Engineer: The target is a KTSC domain-containing protein: MMRFLLAATVFLSAMPAHAITRYNSTSMRCDEVRATIRRDGAAIMRYRSQRNPSLQLYGRYVRDDRFCQQEEMAETVFIPSADRKSCPVYECKTFDFDDDFPILRLRRD

The starting antibody Fv, numbered sequentially along each chain, is: VH: EVQLVESGGGLVQPGGSLRLSCAASGFLIRFNHMHWVRQAPGKGLEWVGAIIPSRGTTNYADSVKGRFTISADTSKNTAYLQMNSLRAEDTAVYYCARLEIMGGSQGFAYWGQGTLVTVSS VL: DIQMTQSPSSLSASVGDRVTITCRASQVILDDLAWYQQKPGKAPKLLIYAASILQSGVPSRFSGSGSGTDFTLTISSLQPEDFATYYCQQFLSLPFTFGQGTKVEIK

Structure prediction before any mutation:
């Protein structure tokens, strides 16, 4: 009885609870970035701005619309990776706003 | 149930104009990306263009730029393809399709039945 | 524009045969590739997306593989209903170009 309770407790306490994982996209190939997002469903990707390398940027990227809020939809955006300046990934965007300036959204996060 | 129905095809002379409709049901085009794809008789599929109704952005294949205009009326849940300066090589079945973001990639899972446009002198 | 080249353009096969169709992109498209089946007078039907993920309701005899520039659609045991034309399409960047098609005919 004590061994079963200890094993169950250790097993349950070892499971991560819904934390979104952070990655450095410029340390990963584009196919690795995309595979990671596909595996996790949603991930935070961090990277330095190519135009201003002192600026740390990041965003939350998703596999599909199911990882967005009800008033959002997934849209293609581009982030740097180790092998591509413009790695295509998907980001949730609101229906009510024209988001032609993704840098502004990254700053708000 | 997602459904797409194209209409407005027919016979037209070279240099003429025609407007196709893609009526959507089971979803709102306002929240989706709508595409046009054509197929000449006995030939392969050719992407024609797209509209994102929520942003009003359009994109066109080089073969149709300047002659075709894609628009949407979200109140009627309908996308349109205005075809001007038609040529014989525009003869095709025209499909509308909804872009799916799926599995970390994209695809066309929903198509209409197509509408035939014949450009003949 | 990204050109998609299918091979072969046509093939003849018997029921039960293993059929392989290839698609080559003119540049790297990651895994942003879809495969379609089209029968005469019908709209295309999505079979495979993301190069290898089977669409819901598609029989498991269909499979896709590849990444980068070289992709393959395989039918492990051809059935009478599989005689059709097959297309690949890239979804990396606009315009979303198709291959020229591969017609699979009964021998």
């Amino acid at each position: 009885m004590m061994r079963f309770l200890l094993a169950a407790t250790v097993f349950l306490s070892a499971m991560p609870a819904h934390a979104i994982t952070r990655y450095n996209s410029t340390s990963m190939r584009c196919d690795e970035v995309r595979a990671t997002i596909r595996r996790d469903g949603a991930a935070i990707m961090r990277y330095r701005s190519q135009r201003n390398p002192s600026l740390q940027l990041y965003g939350r990227y998703v596999r599909d619309d199911r990882f967005c809020q009800q008033e959002e939809m997934a849209e293609t955006v581009f982030i740097p990776s180790a092998d591509r300046k413009s790695c295509p990934v998907y980001e949730c965007k609101t229906f009510d706003f024209d988001d032609d300036f993704p840098i502004l959204r990254l700053r708000r996060d | 149930e997602v459904q797409l129905v194209e209409s407005g095809g027919g016979l037209v002379q070279p240099g003429g104009s025609l407007r196709l409709s893609c009526a959507a049901s089971g979803f709102l085009i306002r929240f989706n990306h709508m595409h046009w794809v054509r197929q000449a008789p006995g030939k392969g599929l050719e992407w024609v263009g797209a509209i994102i109704p929520s942003r009003g952005t359009t994109n066109y294949a080089d073969s149709v730029k300047g002659r075709f205009t894609i628009s949407a009326d979200t109140s009627k849940n309908t996308a349109y393809l205005q075809m001007n300066s038609l040529r014989a090589e525009d003869t095709a079945v025209y499909y509308c399709a909804r872009l799916e973001i799926m599995g970390g990639s994209q695809g066309f899972a929903y198509w209409g039945q197509g509408t035939l446009v014949t450009v003949s002198s | 524009d990204i050109q998609m080249t299918q091979s072969p353009s046509s093939l003849s096969a018997s029921v039960g045969d293993r059929v392989t169709i290839t698609c080559r992109a003119s540049q790297v498209i990651l895994d942003d590739l879809a495969w379609y089946q089209q029968k005469p007078g019908k709209a295309p039907k999505l079979l495979i997306y993301a190069a290898s993920i089977l669409q819901s309701g598609v029989p498991s005899r269909f499979s896709g593989s590849g990444s980068g520039t070289d992709f393959t659609l395989t039918i492990s045991s051809l059935q009478p209903e599989d005689f059709a034309t097959y297309y690949c399409q890239q979804f990396l960047s606009l315009p979303f170009t198709f291959g020229q098609g591969t017609k699979v005919e009964i021998k």

Analyst: All structures and binding effects here are computed predictions, not measurements.

Engineer: The first step puts histidine in place of H:Asn32, which grazes the target's Met73, and threonine in place of H:Ile52, which has no steady contact. Which way does affinity move?

Analyst: Upward, in the prediction, so both enter the baseline. H:His32 still grazes Met73, H:Thr52 brushes Glu75, and H:Phe31 gains Glu71, while L:Leu30 loses Cys30. These small shifts don't clearly explain the gain. H: and L: mark the binder's heavy and light chains; unprefixed residues are the target's.

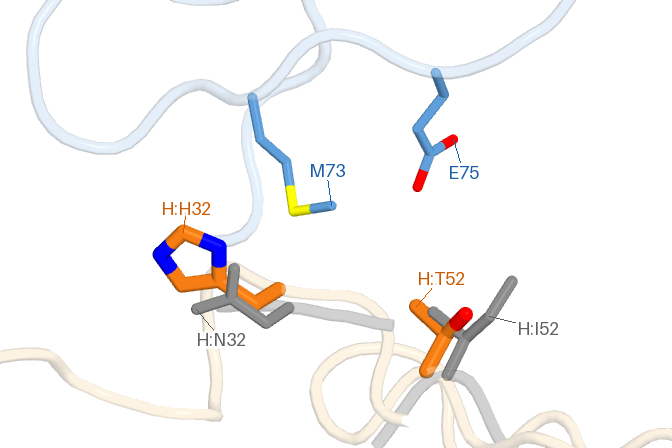
Histidine at H:32 and threonine at H:52 near Met73 and Glu75, with old side chains gray, new ones orange and target residues blue. These views use one predicted model apiece and draw its polar contacts as dashes; the text follows the consensus of the predictions, so the two can differ.

Engineer: H:Arg55 in CDR-H2 forms a salt bridge with Glu75 and rests against Phe95, while H:Ser105 in CDR-H3 skims Tyr90. Does leucine in place of H:Arg55, with threonine in place of H:Ser105, hurt binding?

Analyst: Yes, predicted binding suffers badly, and the baseline stays. No reliable pose emerges. Leucine cannot pair with Glu75's charge, though threonine may also contribute.

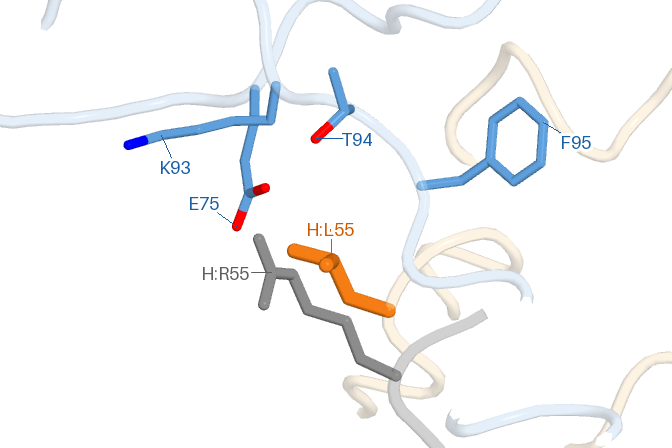
Leucine at H:55, with Glu75, Lys93, Thr94 and Phe95.

Engineer: Determine whether binding rises with aspartate in place of H:Gly103, whose backbone hydrogen-bonds to Arg38, and glycine in place of L:Asp32, which salt-bridges Arg34.

Analyst: No, it is predicted to fall steeply, with no dependable pose. Glycine removes an acid facing the target's basic helix, a plausible cost on top of any from altering CDR-H3.

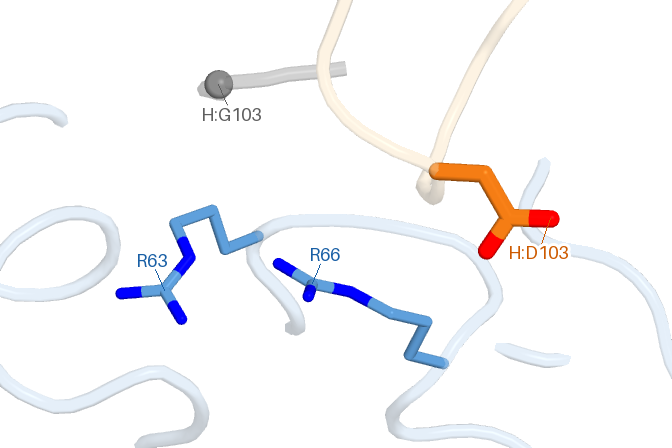
Aspartate at H:103, overlaid on the earlier pose, with Arg63 and Arg66.

Engineer: H:Ile101 lies against Asp64, Ala74 and Tyr90, and L:Leu92 grazes Arg84 and Pro88. Is glutamate in place of H:Ile101, with phenylalanine in place of L:Leu92, an upgrade?

Analyst: No, it's a large predicted downgrade, and the model cannot place the binder confidently. Glutamate would bring negative charge beside Asp64 and give up hydrophobic packing, although phenylalanine's share is unknown.

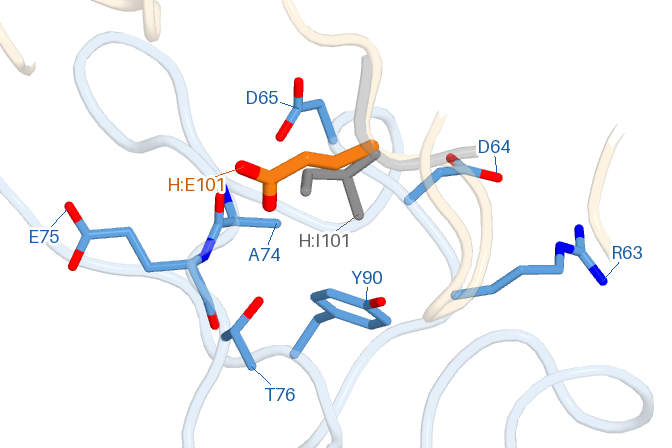
Glutamate at H:101, overlaid on the earlier pose, with Asp64, Ala74, Tyr90 and their neighbors.

Engineer: Take aspartate in place of H:Gly103 again, now with phenylalanine in place of L:Leu30, which contacts Arg34 and Pro88. Where does affinity go?

Analyst: Downward, by prediction. L:Phe30 meets the target's Cys30, Asp31, Arg34 and Arg84. H:Asp103 keeps the backbone bond to Arg38, adds one to Asp64 and salt-bridges Arg66. Its charge also sits near Asp64's, however, and repulsion may outweigh those additions.

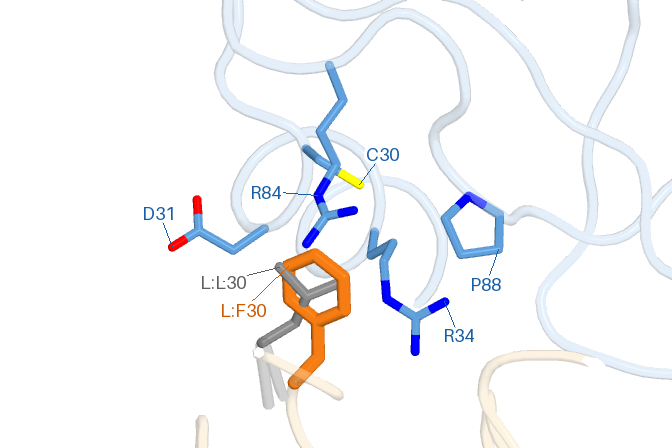
Phenylalanine at L:30, with the target's Cys30, Asp31, Arg34, Arg84 and Pro88.

Engineer: Does aspartate in place of H:Gly103 hurt alongside glutamate in place of L:Gln55, which has no steady target contact?

Analyst: Yes, it hurts modelled binding. L:Glu55 makes no steady contact either, and H:Asp103 again pairs with Arg66 while sitting close to Asp64. That makes the aspartate the likelier cause.

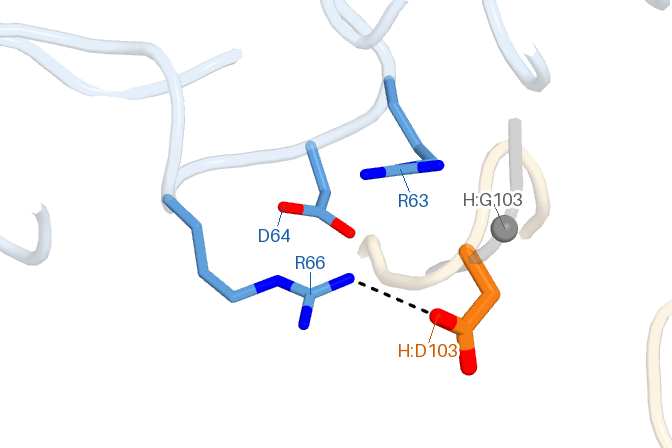
Aspartate at H:103, with Arg63, Asp64 and Arg66.

Engineer: H:His33 in CDR-H1 lies against Met73 and Glu75. Determine whether binding rises with tyrosine in place of both H:His33 and H:Gly103, the Arg38 partner.

Analyst: No, predicted binding falls sharply. H:Tyr33 keeps Met73 and hydrogen-bonds to Ala74's backbone, but loses Glu75. H:Tyr103 leans on Arg38 and Arg63, its backbone bonding to Arg38 and Asp64. The contacts don't explain so large a loss; the loop may need glycine's flexibility.

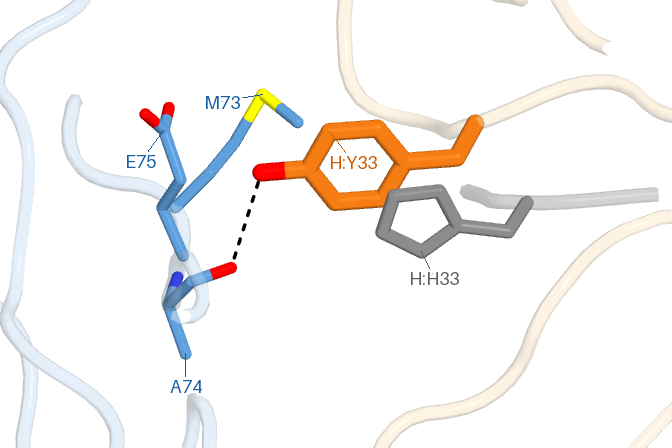
Tyrosine at H:33, with Met73, Ala74 and Glu75.

Engineer: Is glutamine in place of H:Gly103 an upgrade when paired with aspartate in place of L:Ile53, which just brushes Arg38?

Analyst: No, the prediction is a major downgrade. Yet L:Asp53 salt-bridges Arg38, H:Arg30 salt-bridges Asp100, and H:Gln103 bonds through its backbone to Arg38 and Asp64. Glutamine is neutral, so repulsion cannot be the general problem at H:103. Losing glycine itself fits better.

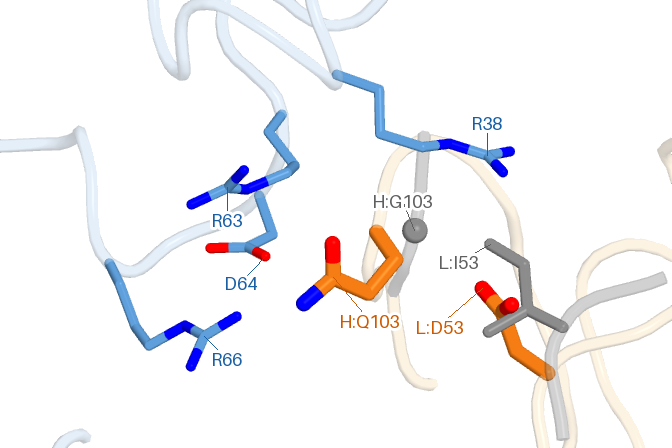
Glutamine at H:103 and aspartate at L:53, with Arg38, Arg63, Asp64 and Arg66.

Engineer: H:Ser54 rests on Phe95, and H:Ser105 skims Tyr90. Which way does affinity move with alanine in place of H:Ser54 and glycine in place of H:Ser105?

Analyst: Far downward, as computed. Both positions keep their contacts, but H:Gly103's backbone bond switches from Arg38 to Asp64, and H:Gly104 picks up Arg38. An extra glycine might loosen CDR-H3, though the contacts say little about why the drop is so large.

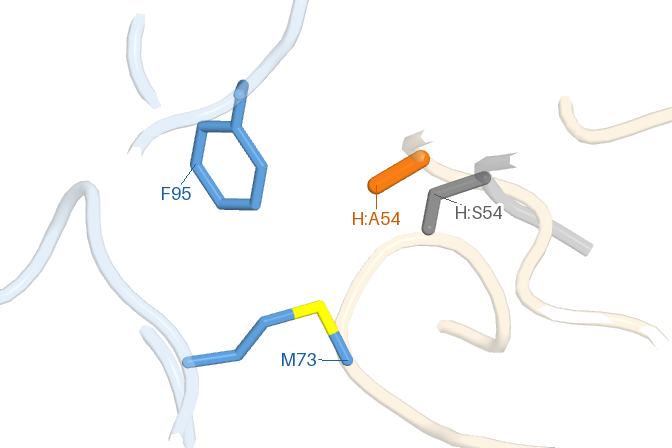
Alanine at H:54, with Met73 and Phe95.

Engineer: Does alanine in place of H:Gly103, beside Arg38, hurt when combined with leucine in place of H:Ser105, beside Tyr90?

Analyst: Yes, predicted binding drops heavily and the pose is unresolved. Both substitutions enlarge residues in a loop whose backbone approaches the target, so crowding is possible.

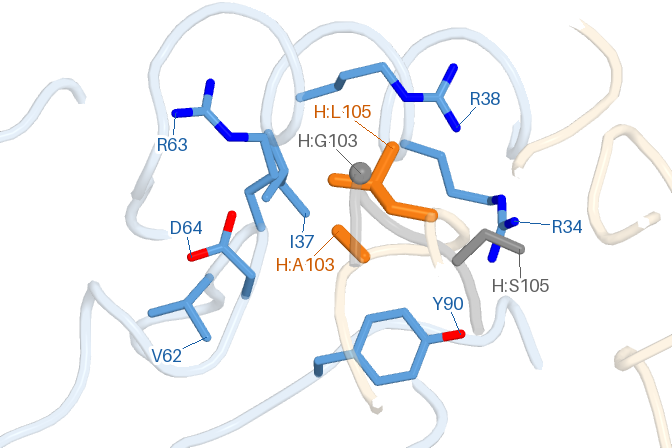
Alanine at H:103 and leucine at H:105, overlaid on the earlier pose, with Arg38, Arg63, Asp64, Tyr90 and their neighbors.

Engineer: Determine whether binding rises with leucine in place of H:Arg55, the Glu75 partner, and serine in place of L:Ile53, at the edge of Arg38.

Analyst: No, it falls in the prediction. H:Leu55 only grazes Glu75 and leaves Phe95, while L:Ser53 has no steady contact. The lost salt bridge probably matters. The earlier leucine variant fared worse still, hinting that its threonine at H:105 added a cost.

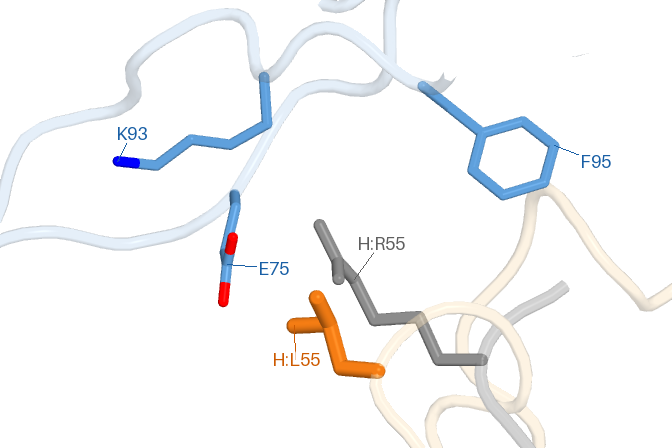
Leucine at H:55, with Glu75, Lys93 and Phe95.

Engineer: H:Gly104 hydrogen-bonds backbone to backbone with Arg63, and L:Leu30 contacts Arg34 and Pro88. Is tyrosine in place of H:Gly104, with aspartate in place of L:Leu30, an upgrade?

Analyst: No, it's a severe predicted downgrade, without a trustworthy pose. A ring may not fit where the backbones meet, and aspartate is a poor match for Pro88's nonpolar surface. Either could be responsible.

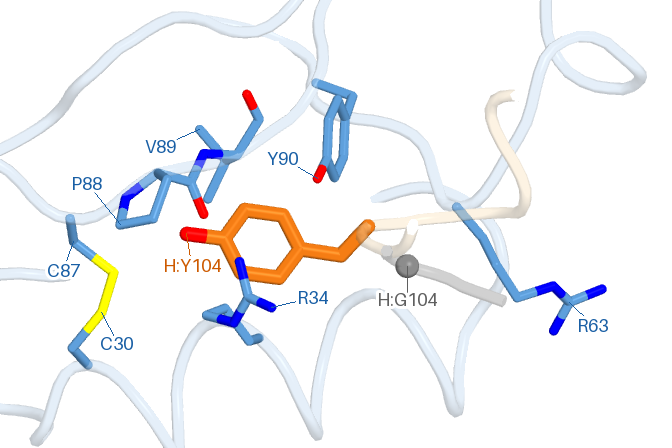
Tyrosine at H:104, overlaid on the earlier pose, with Arg34, Arg63, Pro88, Tyr90 and their neighbors.

Engineer: Where does affinity go with alanine in place of H:Gly103, at Arg38, and tyrosine in place of L:Asp32, at Arg34?

Analyst: Steeply downward in the model, with no settled pose. Both variants lacking L:Asp32 lose the pose, suggesting its salt bridge matters, but both also change H:Gly103.

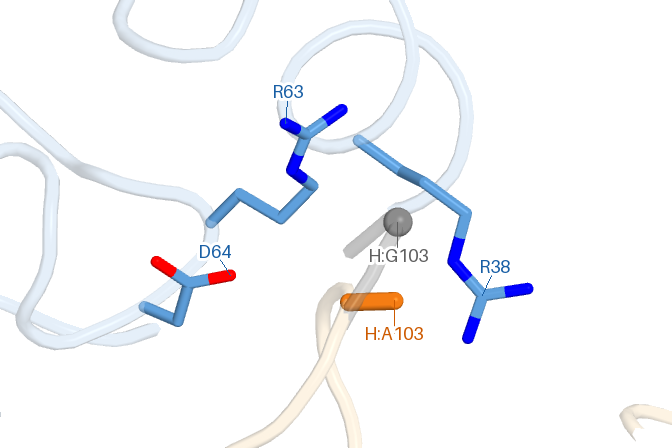
Alanine at H:103, with Arg38, Arg63 and Asp64.

Engineer: H:His32 grazes Met73, and H:His33 contacts Met73 and Glu75. Does asparagine in place of H:His32, with arginine in place of H:His33, hurt binding?

Analyst: No, it helps predicted binding, and this becomes the baseline, retaining H:Thr52. The restored H:Asn32 still only grazes Met73. H:Arg33 keeps Met73, hydrogen-bonds to Ala74's backbone and salt-bridges Asp65. Nearby, H:Phe31 trades Glu71 for Phe97, H:Ser54 bonds to Asp96's backbone, and H:Arg55 meets Lys93. A long cation suits this acidic patch, so arginine is the likelier contributor, though it isn't tested alone.

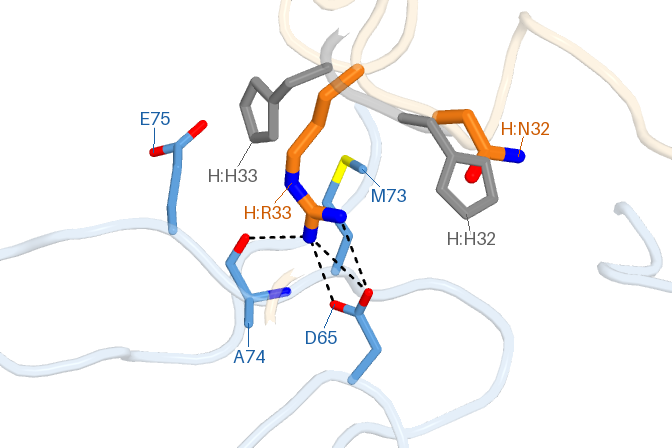
Asparagine at H:32 and arginine at H:33, with Asp65, Met73, Ala74 and Glu75.

Engineer: Determine whether binding rises with lysine in place of H:Arg33, the Asp65 partner, and glycine in place of L:Ala50, which brushes Arg38.

Analyst: No, predicted binding falls. H:Lys33 keeps Met73 and Ala74 but misses Asp65, and L:Gly50 has no steady contact. H:Arg55 also loses its Glu75 salt bridge, and H:Gly103 switches from Arg38 to Asp64. Positive charge alone may not replace arginine's reach and broad hydrogen-bonding tip.

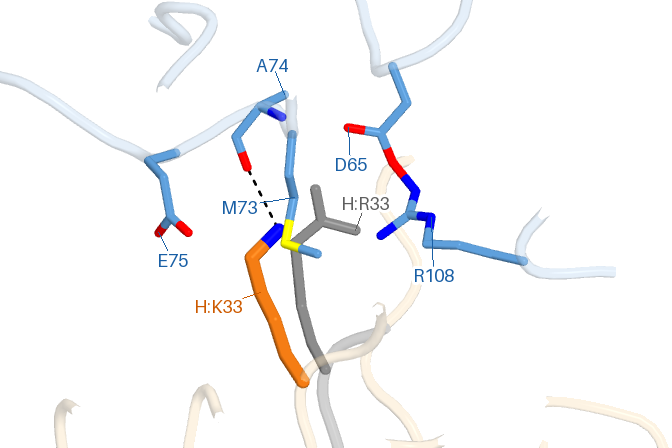
Lysine at H:33, with Asp65, Met73, Ala74, Glu75 and Arg108.

Engineer: H:Gly104's backbone now bonds to both Arg38 and Arg63. Is aspartate in place of H:Gly104 an upgrade, together with serine in place of L:Ala50, beside Arg38?

Analyst: No, it's a big predicted downgrade, and the binder adopts a different pose. H:Asp104 hydrogen-bonds to Ser49 and Arg51 and touches Leu57, while L:Ser50 meets Arg51. As with tyrosine, the original site may have no room for a side chain at H:104.

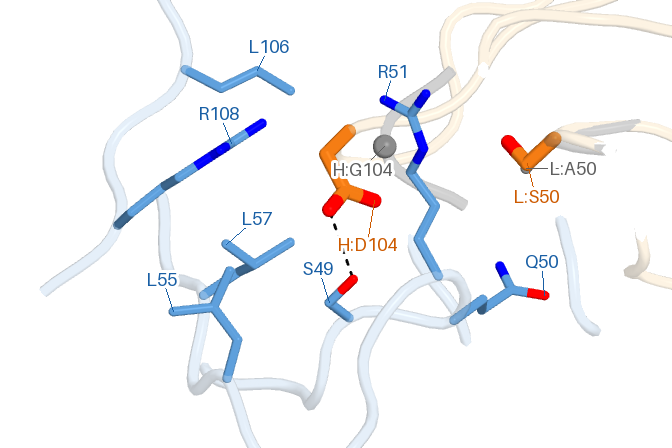
Aspartate at H:104 and serine at L:50, with the old binder overlaid on the new pose, near Ser49, Arg51 and Leu57.

Engineer: H:Ser54 contacts Phe95 and Phe97 and bonds to Asp96's backbone. Which way does affinity move with isoleucine in place of H:Ser54 and leucine in place of H:Gly103, the Arg38 partner?

Analyst: Strongly downward, by prediction. H:Ile54 keeps only Phe95, and H:Arg30 and H:Phe31 lose Phe97 too. H:Leu103 touches Arg63 but gives up the Arg38 bond. The bulkier residues may disrupt close backbone contacts at both sites.

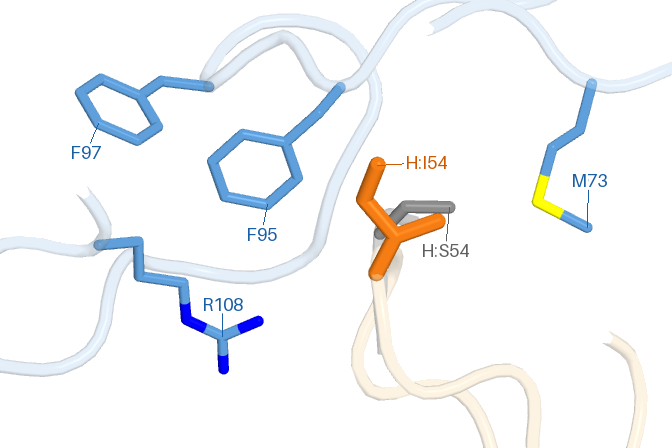
Isoleucine at H:54, with Met73, Phe95, Phe97 and Arg108.

Engineer: H:Arg33 salt-bridges Asp65. H:Arg55 salt-bridges Glu75, contacts Met73 and Lys93, and bonds to Thr94's backbone. Does valine in place of H:Arg33, with glutamine in place of H:Arg55, hurt?

Analyst: Yes, predicted binding is far weaker, and no convincing pose remains. Neither neutral residue can form a salt bridge, which probably leaves the acidic patch without its partners.

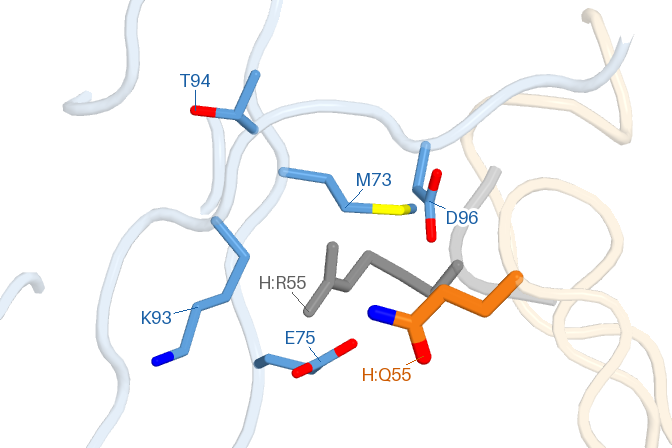
Glutamine at H:55, overlaid on the earlier pose, with Met73, Glu75, Lys93, Thr94 and Asp96.

Engineer: Which design comes out best?

Analyst: The one with arginine in place of H:His33 and threonine in place of H:Ile52. It is predicted to bind far better than the start, with moderate confidence in the interface: VH: EVQLVESGGGLVQPGGSLRLSCAASGFLIRFNRMHWVRQAPGKGLEWVGAITPSRGTTNYADSVKGRFTISADTSKNTAYLQMNSLRAEDTAVYYCARLEIMGGSQGFAYWGQGTLVTVSS VL: DIQMTQSPSSLSASVGDRVTITCRASQVILDDLAWYQQKPGKAPKLLIYAASILQSGVPSRFSGSGSGTDFTLTISSLQPEDFATYYCQQFLSLPFTFGQGTKVEIK

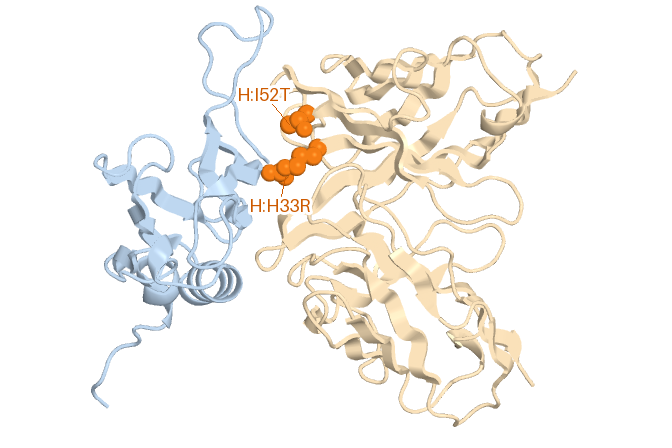
The final complex, target pale blue and binder pale orange, with side chains that differ from the start as orange spheres.

Engineer: What does this target want from a binder?

Analyst: The predictions favor complementary charges on two patches. Arginines at H:33 and H:55 pair with Asp65 and Glu75 while lying against Met73, which H:Thr52 also touches. Aspartates at L:31 and L:32 face Arg34, with L:31 also reaching Arg38.

Nonpolar packing comes from H:Ile101 against Ala74 and Tyr90, H:Phe31 against Phe95 and Phe97, and L:Leu30 against Cys30 and Pro88. H:Gln106 hydrogen-bonds to Tyr90. Where the backbone does the bonding, small residues are favored: serine at H:54 for Asp96, and glycines at H:103 and H:104 for Arg38 and Arg63.

The predictions argue against replacing either glycine or H:Ser105, removing the paired charges, or putting an acid beside Asp64, even when new contacts appear. Since every step changes two residues, these single-position preferences remain inferences.